A protein surface that mixes exposed hydrophobic side chains with hydroxyls and charges of both signs poses an awkward problem for a binder. The greasy parts must be covered, yet any polar group buried along the way gives up water and needs a new partner. Here that surface belongs to a bacterial HTH cro/C1-type domain-containing protein, and the binder is a nanobody of 122 residues.

The target sequence, possibly one domain of the full protein: MNYGKAIKILRSAKNLEQQELAKKIGLDSSYISLIENGKRKPSPKTIEKISESLSIPKHLLLLLASDEKDLKNVPKNESATIGKQLLEILISSQNVGA

The starting nanobody: QVQLQESGGGLVQAGGSLRLSCAVSGSIFSIILMGWYRQAPGKQREFVASISDEGYTQYRDSVKGRFTISRDNAKNTVYLQMNSLKPEDTAVYYCNALEEDLSDRDENYLYWGQGTQVTVSS

All structures here are computed, and each verdict on binding reflects a model's assessment of the interface, with nothing measured. Residues are numbered sequentially along each chain, not by an antibody scheme.

In the starting model, the nanobody's framework residues Y37 and F47 meet the target's D28 to S30 stretch. CDR1 and CDR2 lie against target L34 and the loop carrying K39 and R40, while CDR3 reaches target L27, Y31, P44 and K45. Each candidate makes changes in the nanobody and is compared with the parent sequence, the best design up to that point.

## Candidate 1: R105S and D106V

With R105S and D106V in CDR3, predicted affinity is essentially unchanged. Serine 105 only grazes target K45, as arginine did. Valine 106 keeps the aspartate's contact with target P44 and adds one with S43, and binder Q58 now rests on target L34. Neither original charge appears essential, but the new contacts bring no clear gain, and the parent sequence stays.

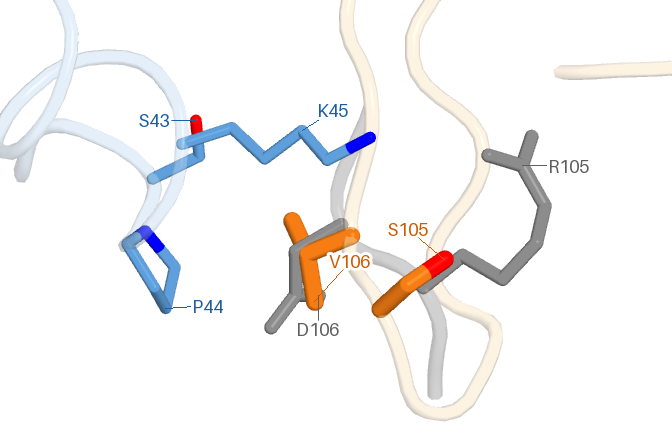
D106V and R105S beside target S43, P44 and K45, with old side chains gray, new ones orange and target residues blue. Only one of the repeated predictions is pictured each time, with dashes for its possible hydrogen bonds; only those that persist from model to model count as bonds in the text.

## Candidate 2: L33R and E107W

Combining L33R in CDR1 with E107W in CDR3 is expected to hurt badly. In the parent, L33 nestles against target S30, Y31 and L34, and E107 forms a salt bridge with target K45. Arginine brings charge to a largely nonpolar patch, and tryptophan cannot form the ion pair. The model finds no reliable binding arrangement, so either could be responsible.

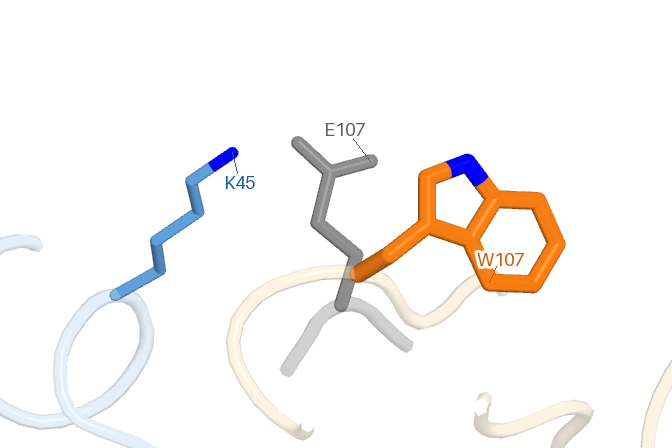
E107W near target K45, overlaid on the parent's pose.

## Candidate 3: Y56S and R105T

The Y56S and R105T pair underperforms severely in silico, and its placement is uncertain. The CDR2 ring of Y56 lies on target L34 and K39, a surface serine is too small to cover. Since position 105 has already tolerated serine, the missing ring is the likelier cause.

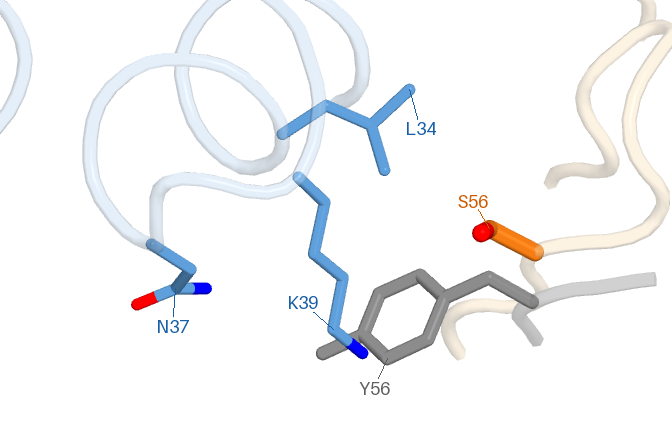
Y56S with target L34, N37 and K39.

## Candidate 4: L33I and L110K

Predicted affinity falls with L33I and L110K, and no dependable pose emerges. Isoleucine branches nearer the backbone than leucine, which may alter the fit against target S30, Y31 and L34. In CDR3, L110 covers target L27 and D28. Lysine might pair with that aspartate, but it is a poorer partner for the leucine.

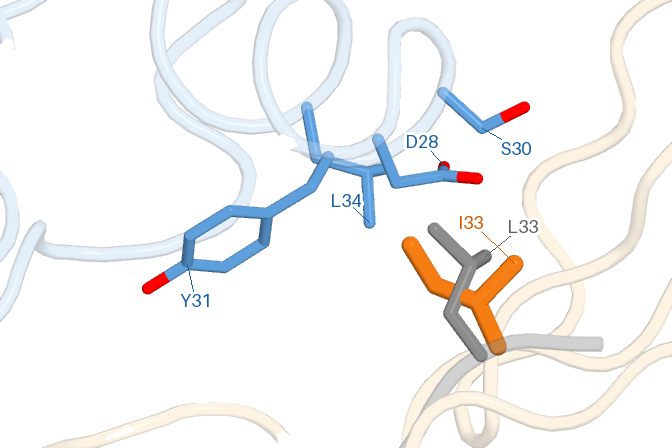
L33I among target D28, S30, Y31 and L34.

## Candidate 5: I32A and D106Q

Introducing I32A and D106Q brings a steep fall in predicted affinity, with no settled docking. In CDR1, I32 leans on target R40, whose long side chain offers a hydrocarbon surface that alanine would struggle to reach. Glutamine also lengthens the residue facing target P44, and the two effects cannot be separated.

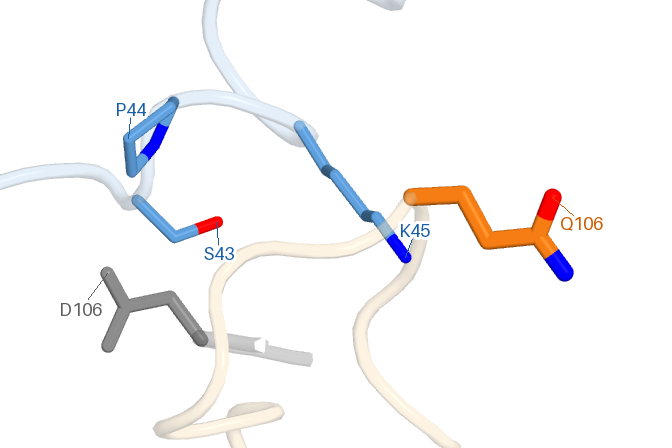
D106Q by target S43, P44 and K45, superimposed on the parent's pose.

## Candidate 6: E107K and L110K

Two new lysines, E107K and L110K, are expected to hurt. The first turns the salt bridge with target K45 into a potential repulsion, and the second again removes the leucine covering target L27. Both explanations rest on the parent's contacts, because this candidate cannot be positioned with confidence.

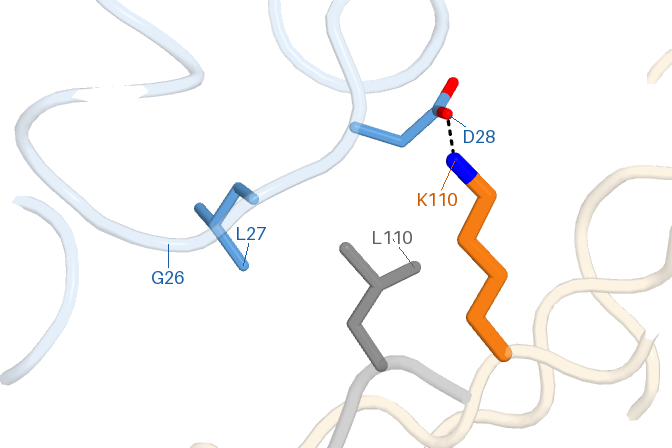
L110K alongside target G26, L27 and D28.

## Candidate 7: I32L and Y56F

The candidate carrying I32L and Y56F underperforms by a wide margin in silico and lacks a trustworthy pose. Leucine reshapes the side chain resting on target R40, while phenylalanine keeps the ring over target L34 and K39 and drops only a hydroxyl. The contacts do not explain so large a loss from such conservative changes.

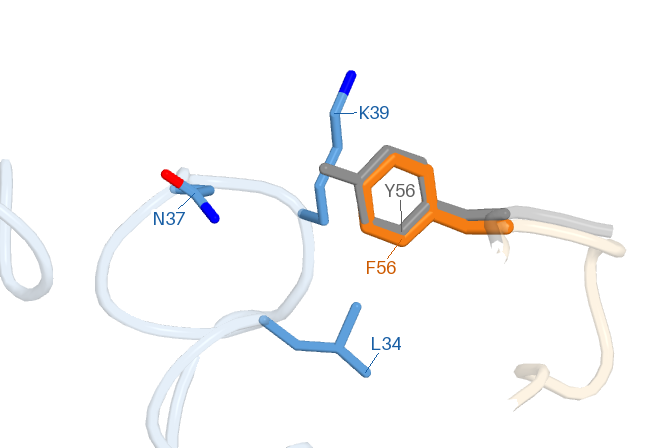
Y56F next to target L34, N37 and K39.

## Candidate 8: N108L and L110D

Together, N108L and L110D in CDR3 lower predicted affinity. Leucine 108 trades a hydrogen bond to target Y31 for packing against both L27 and Y31, and binder I32 also gains contact with Y31. Aspartate 110, however, replaces a packing residue with a negative charge close to target D28, and binder N96 loses its hydrogen bond to that same residue. Repulsion at D28 plausibly outweighs the added packing.

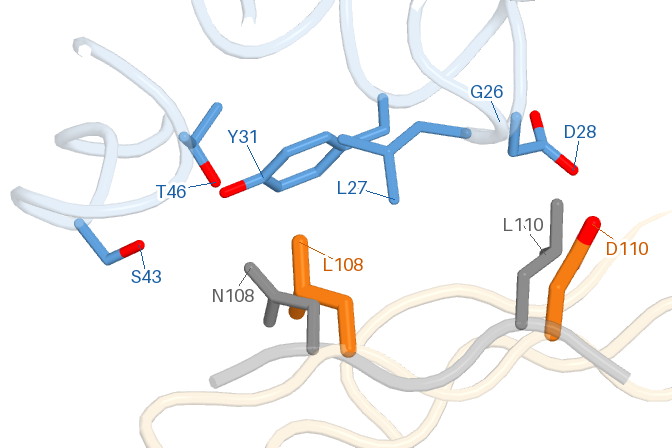
N108L and L110D with target G26, L27, D28, Y31, S43 and T46.

## Candidate 9: S50R and N96R

Installing S50R in CDR2 and N96R in CDR3 is expected to hurt greatly, and the binding geometry becomes unclear. S50 just brushes target S30, while N96 hydrogen bonds to target D28. Arginine could complement an aspartate in principle, but these positions may have too little room for so long a side chain.

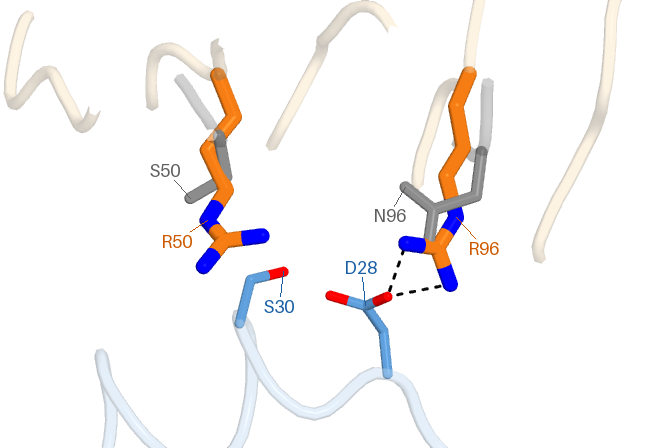
N96R and S50R near target D28 and S30.

## Candidate 10: S50F and D106S

Predicted affinity drops sharply with S50F and D106S, and no convincing complex forms. Phenylalanine puts a rigid ring where a small serine sat near target S30, and serine 106 offers target P44 less surface. Position 106 has accepted valine, so crowding at 50 is a reasonable but unproven reading.

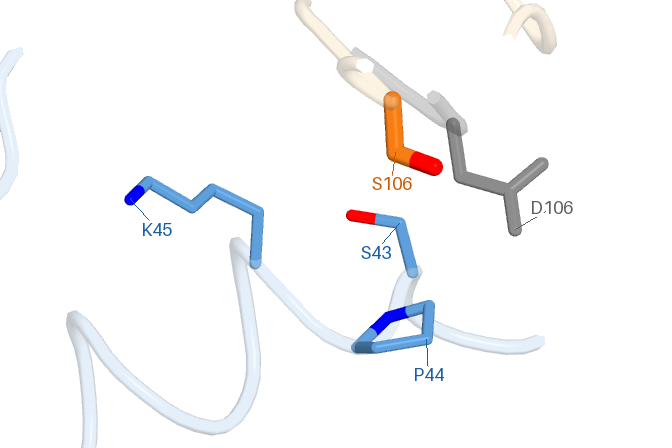
D106S facing target S43, P44 and K45.

## Candidate 11: L98D and D106N

In silico, L98D with D106N underperforms heavily, leaving the pose unresolved. The CDR3 residue L98 presses on target Y31, and aspartate would pay a high price to shed water against that ring. This seems more disruptive than swapping an acid for a similarly sized amide beside target P44.

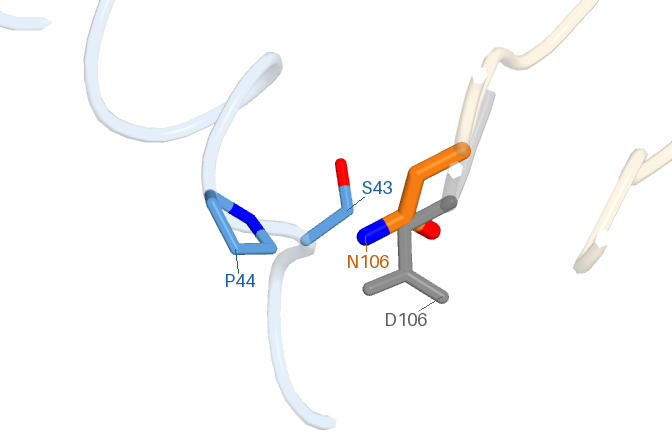
D106N beside target S43 and P44.

## Candidate 12: Y56F and N108L

Bringing Y56F and N108L together raises predicted affinity. Phenylalanine retains the packing on target L34 and K39, and leucine again exchanges the hydrogen bond to target Y31 for contact with L27 and Y31. Binder S52 now touches target L34, and binder D106 hydrogen bonds to target S43. Fuller hydrophobic coverage probably contributes, though neither change is tested alone.

Both changes appeared in earlier losing pairs, which shifts suspicion toward their former partners, I32L and L110D. Both are carried forward in the new parent sequence.

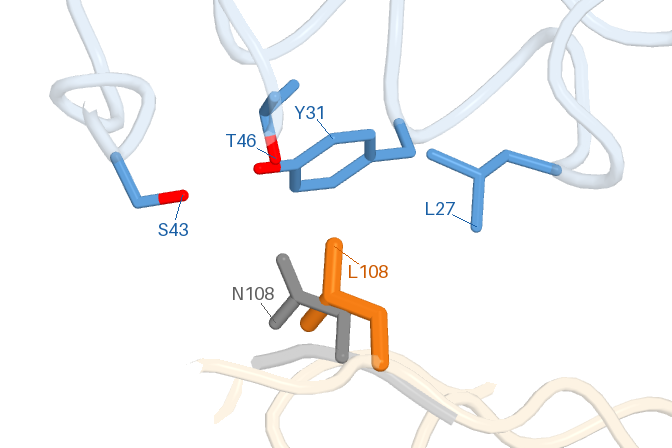
N108L with target L27, Y31, S43 and T46.

## Candidate 13: I32D and L110R

Adding I32D and L110R is expected to hurt substantially, and the nanobody has no well-defined position. On paper each supplies an opposite charge, aspartate for target R40 and arginine for target D28. Each also removes a hydrophobic side chain that packs there, and a possible ion pair may not repay that loss.

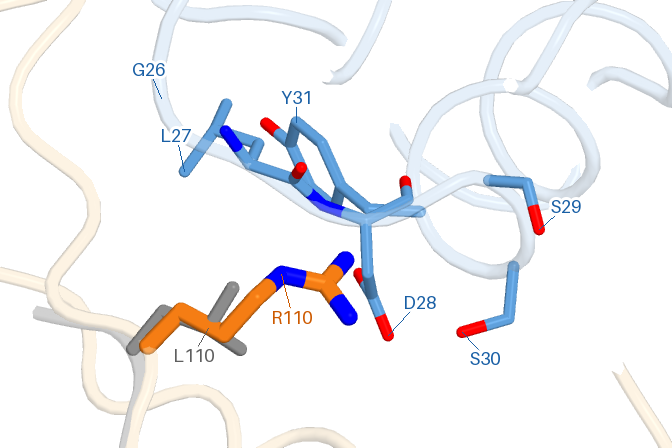
L110R near target G26 through Y31, overlaid on the parent's pose.

## Candidate 14: L33N and L102E

With L33N and L102E, the nanobody outperforms its parent in silico. Asparagine, close to leucine in size, gives up packing on target Y31 but keeps L34 and hydrogen bonds to S30, giving a polar residue a polar partner. In CDR3, position 102 has no persistent target contact before or after. The hydrogen bond is the visible explanation, although glutamate could act indirectly. The parent sequence takes on both changes.

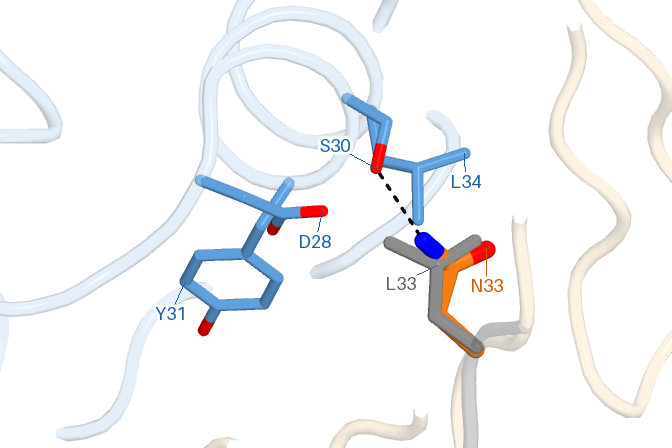
L33N among target D28, S30, Y31 and L34.

## Candidate 15: N33K and L98V

A large fall in predicted affinity follows N33K and L98V, with no secure pose. Lysine is longer than asparagine and charged, so it may not preserve the hydrogen bond to target S30 while sitting against L34. Valine stays hydrophobic but has less reach toward target Y31.

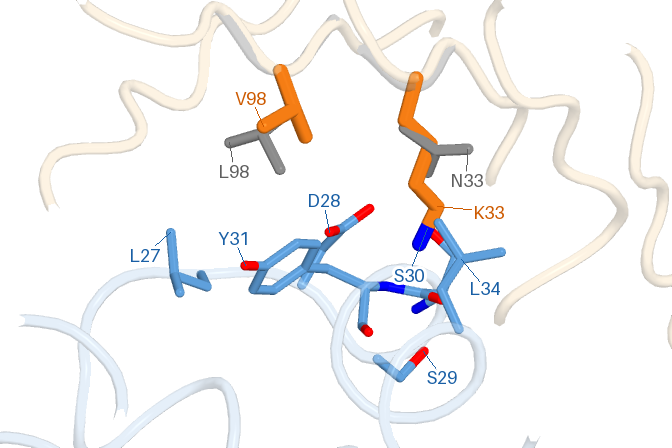
N33K and L98V with target L27 through Y31 and L34, placed on the parent's pose.

## Candidate 16: I28T and N33G

The CDR1 changes I28T and N33G are expected to hurt considerably, and docking becomes unreliable. Binder I28 has no lasting target contact, whereas glycine at 33 removes the side chain that engages target S30 and L34. That loss is the more direct explanation, though either change could disturb the loop.

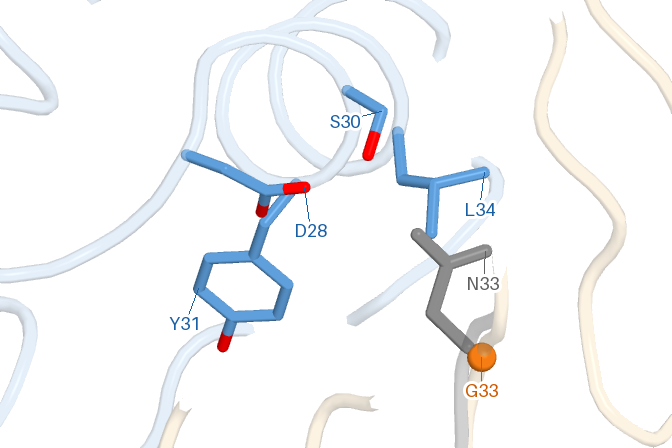
N33G by target D28, S30, Y31 and L34, superimposed on the parent's pose.

## Candidate 17: L98M and L110N

The pairing of L98M and L110N underperforms drastically in silico, yielding no firm arrangement. Methionine offers target Y31 a more flexible partner, and asparagine puts a polar amide against target L27. The result fits a preference for leucine at either position, or both.

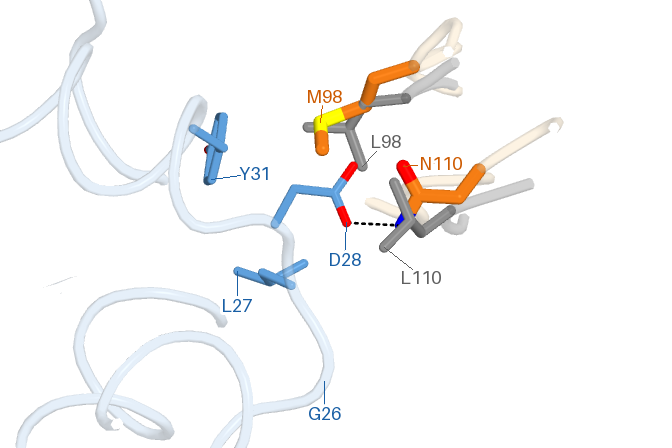
L98M and L110N with target G26, L27, D28 and Y31.

## Candidate 18: N96R and D106W

Predicted affinity plunges with N96R and D106W, and the pose is again in doubt. Both changes replace compact hydrogen-bonding residues with bulky ones, N96 at target D28 and D106 at target S43. Crowding or lost bonds could account for it.

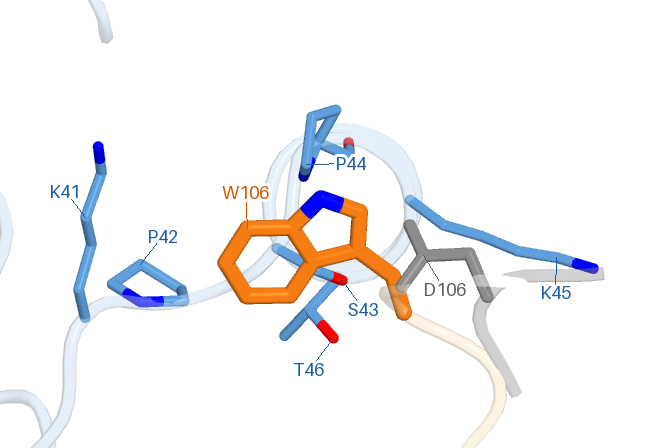
D106W beside target K41 through T46, laid onto the parent's pose.

## Candidate 19: S50N and N96S

Making S50N and N96S is expected to hurt markedly, with no credible placement. Asparagine adds bulk near target S30, while serine may be too short to reach target D28. Keeping both residues polar does not suffice, which suggests that side-chain length matters here.

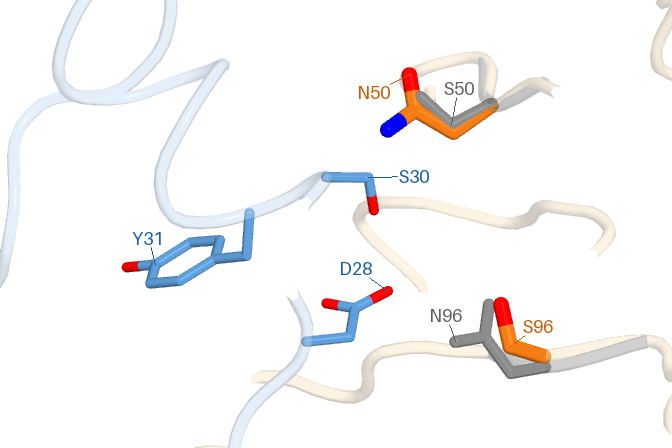
S50N and N96S near target D28, S30 and Y31, overlaid on the parent's pose.

## The resulting design

The best design is candidate 14, which carries L33N, Y56F, L102E and N108L. It far outperforms the starting nanobody in silico, although its predicted interface is only moderately certain.

Its sequence: QVQLQESGGGLVQAGGSLRLSCAVSGSIFSIINMGWYRQAPGKQREFVASISDEGFTQYRDSVKGRFTISRDNAKNTVYLQMNSLKPEDTAVYYCNALEEDESDRDELYLYWGQGTQVTVSS

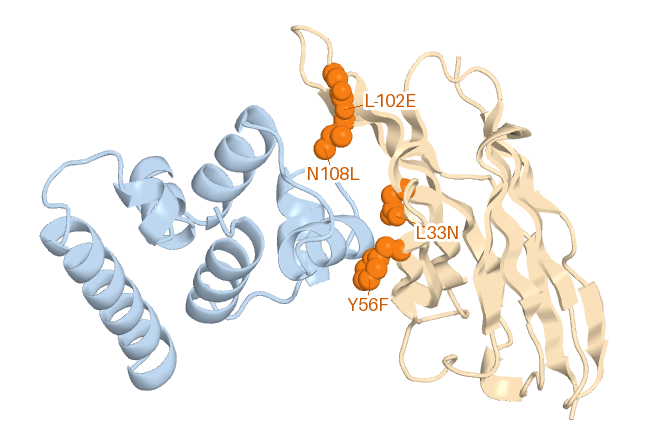
The whole final complex, with the target pale blue, the nanobody pale orange and side chains that differ from the start as orange spheres.

## What the target asks of a binder

The predictions favor hydrophobic cover for the target's exposed nonpolar surfaces: binder leucines 98, 108 and 110 over target L27 and Y31, an aromatic ring at 56 over L34 and K39, and isoleucine at 32 against R40. They favor compact polar partners nearby, with binder N33 bonding to target S30 and N96 to D28, and a small serine at 50.

The final model also retains hydrogen bonds from binder Y37 to the target's D28 to S30 stretch and from Q58 to S30 and S33, along with F47 packing on S30. Binder D53 and E107 form salt bridges with target R40 and K45. Of these binder residues, only E107 is ever varied.

The predictions disfavor charge at binder positions 32, 98 and 110, even where an opposite charge lies close, as well as long basic residues at 33 and 96, extra bulk at 50 and loss of the acid at 107. Because every change comes in a pair, these preferences remain inferences. On the whole they favor matching the size and shape of each contact before adding charge.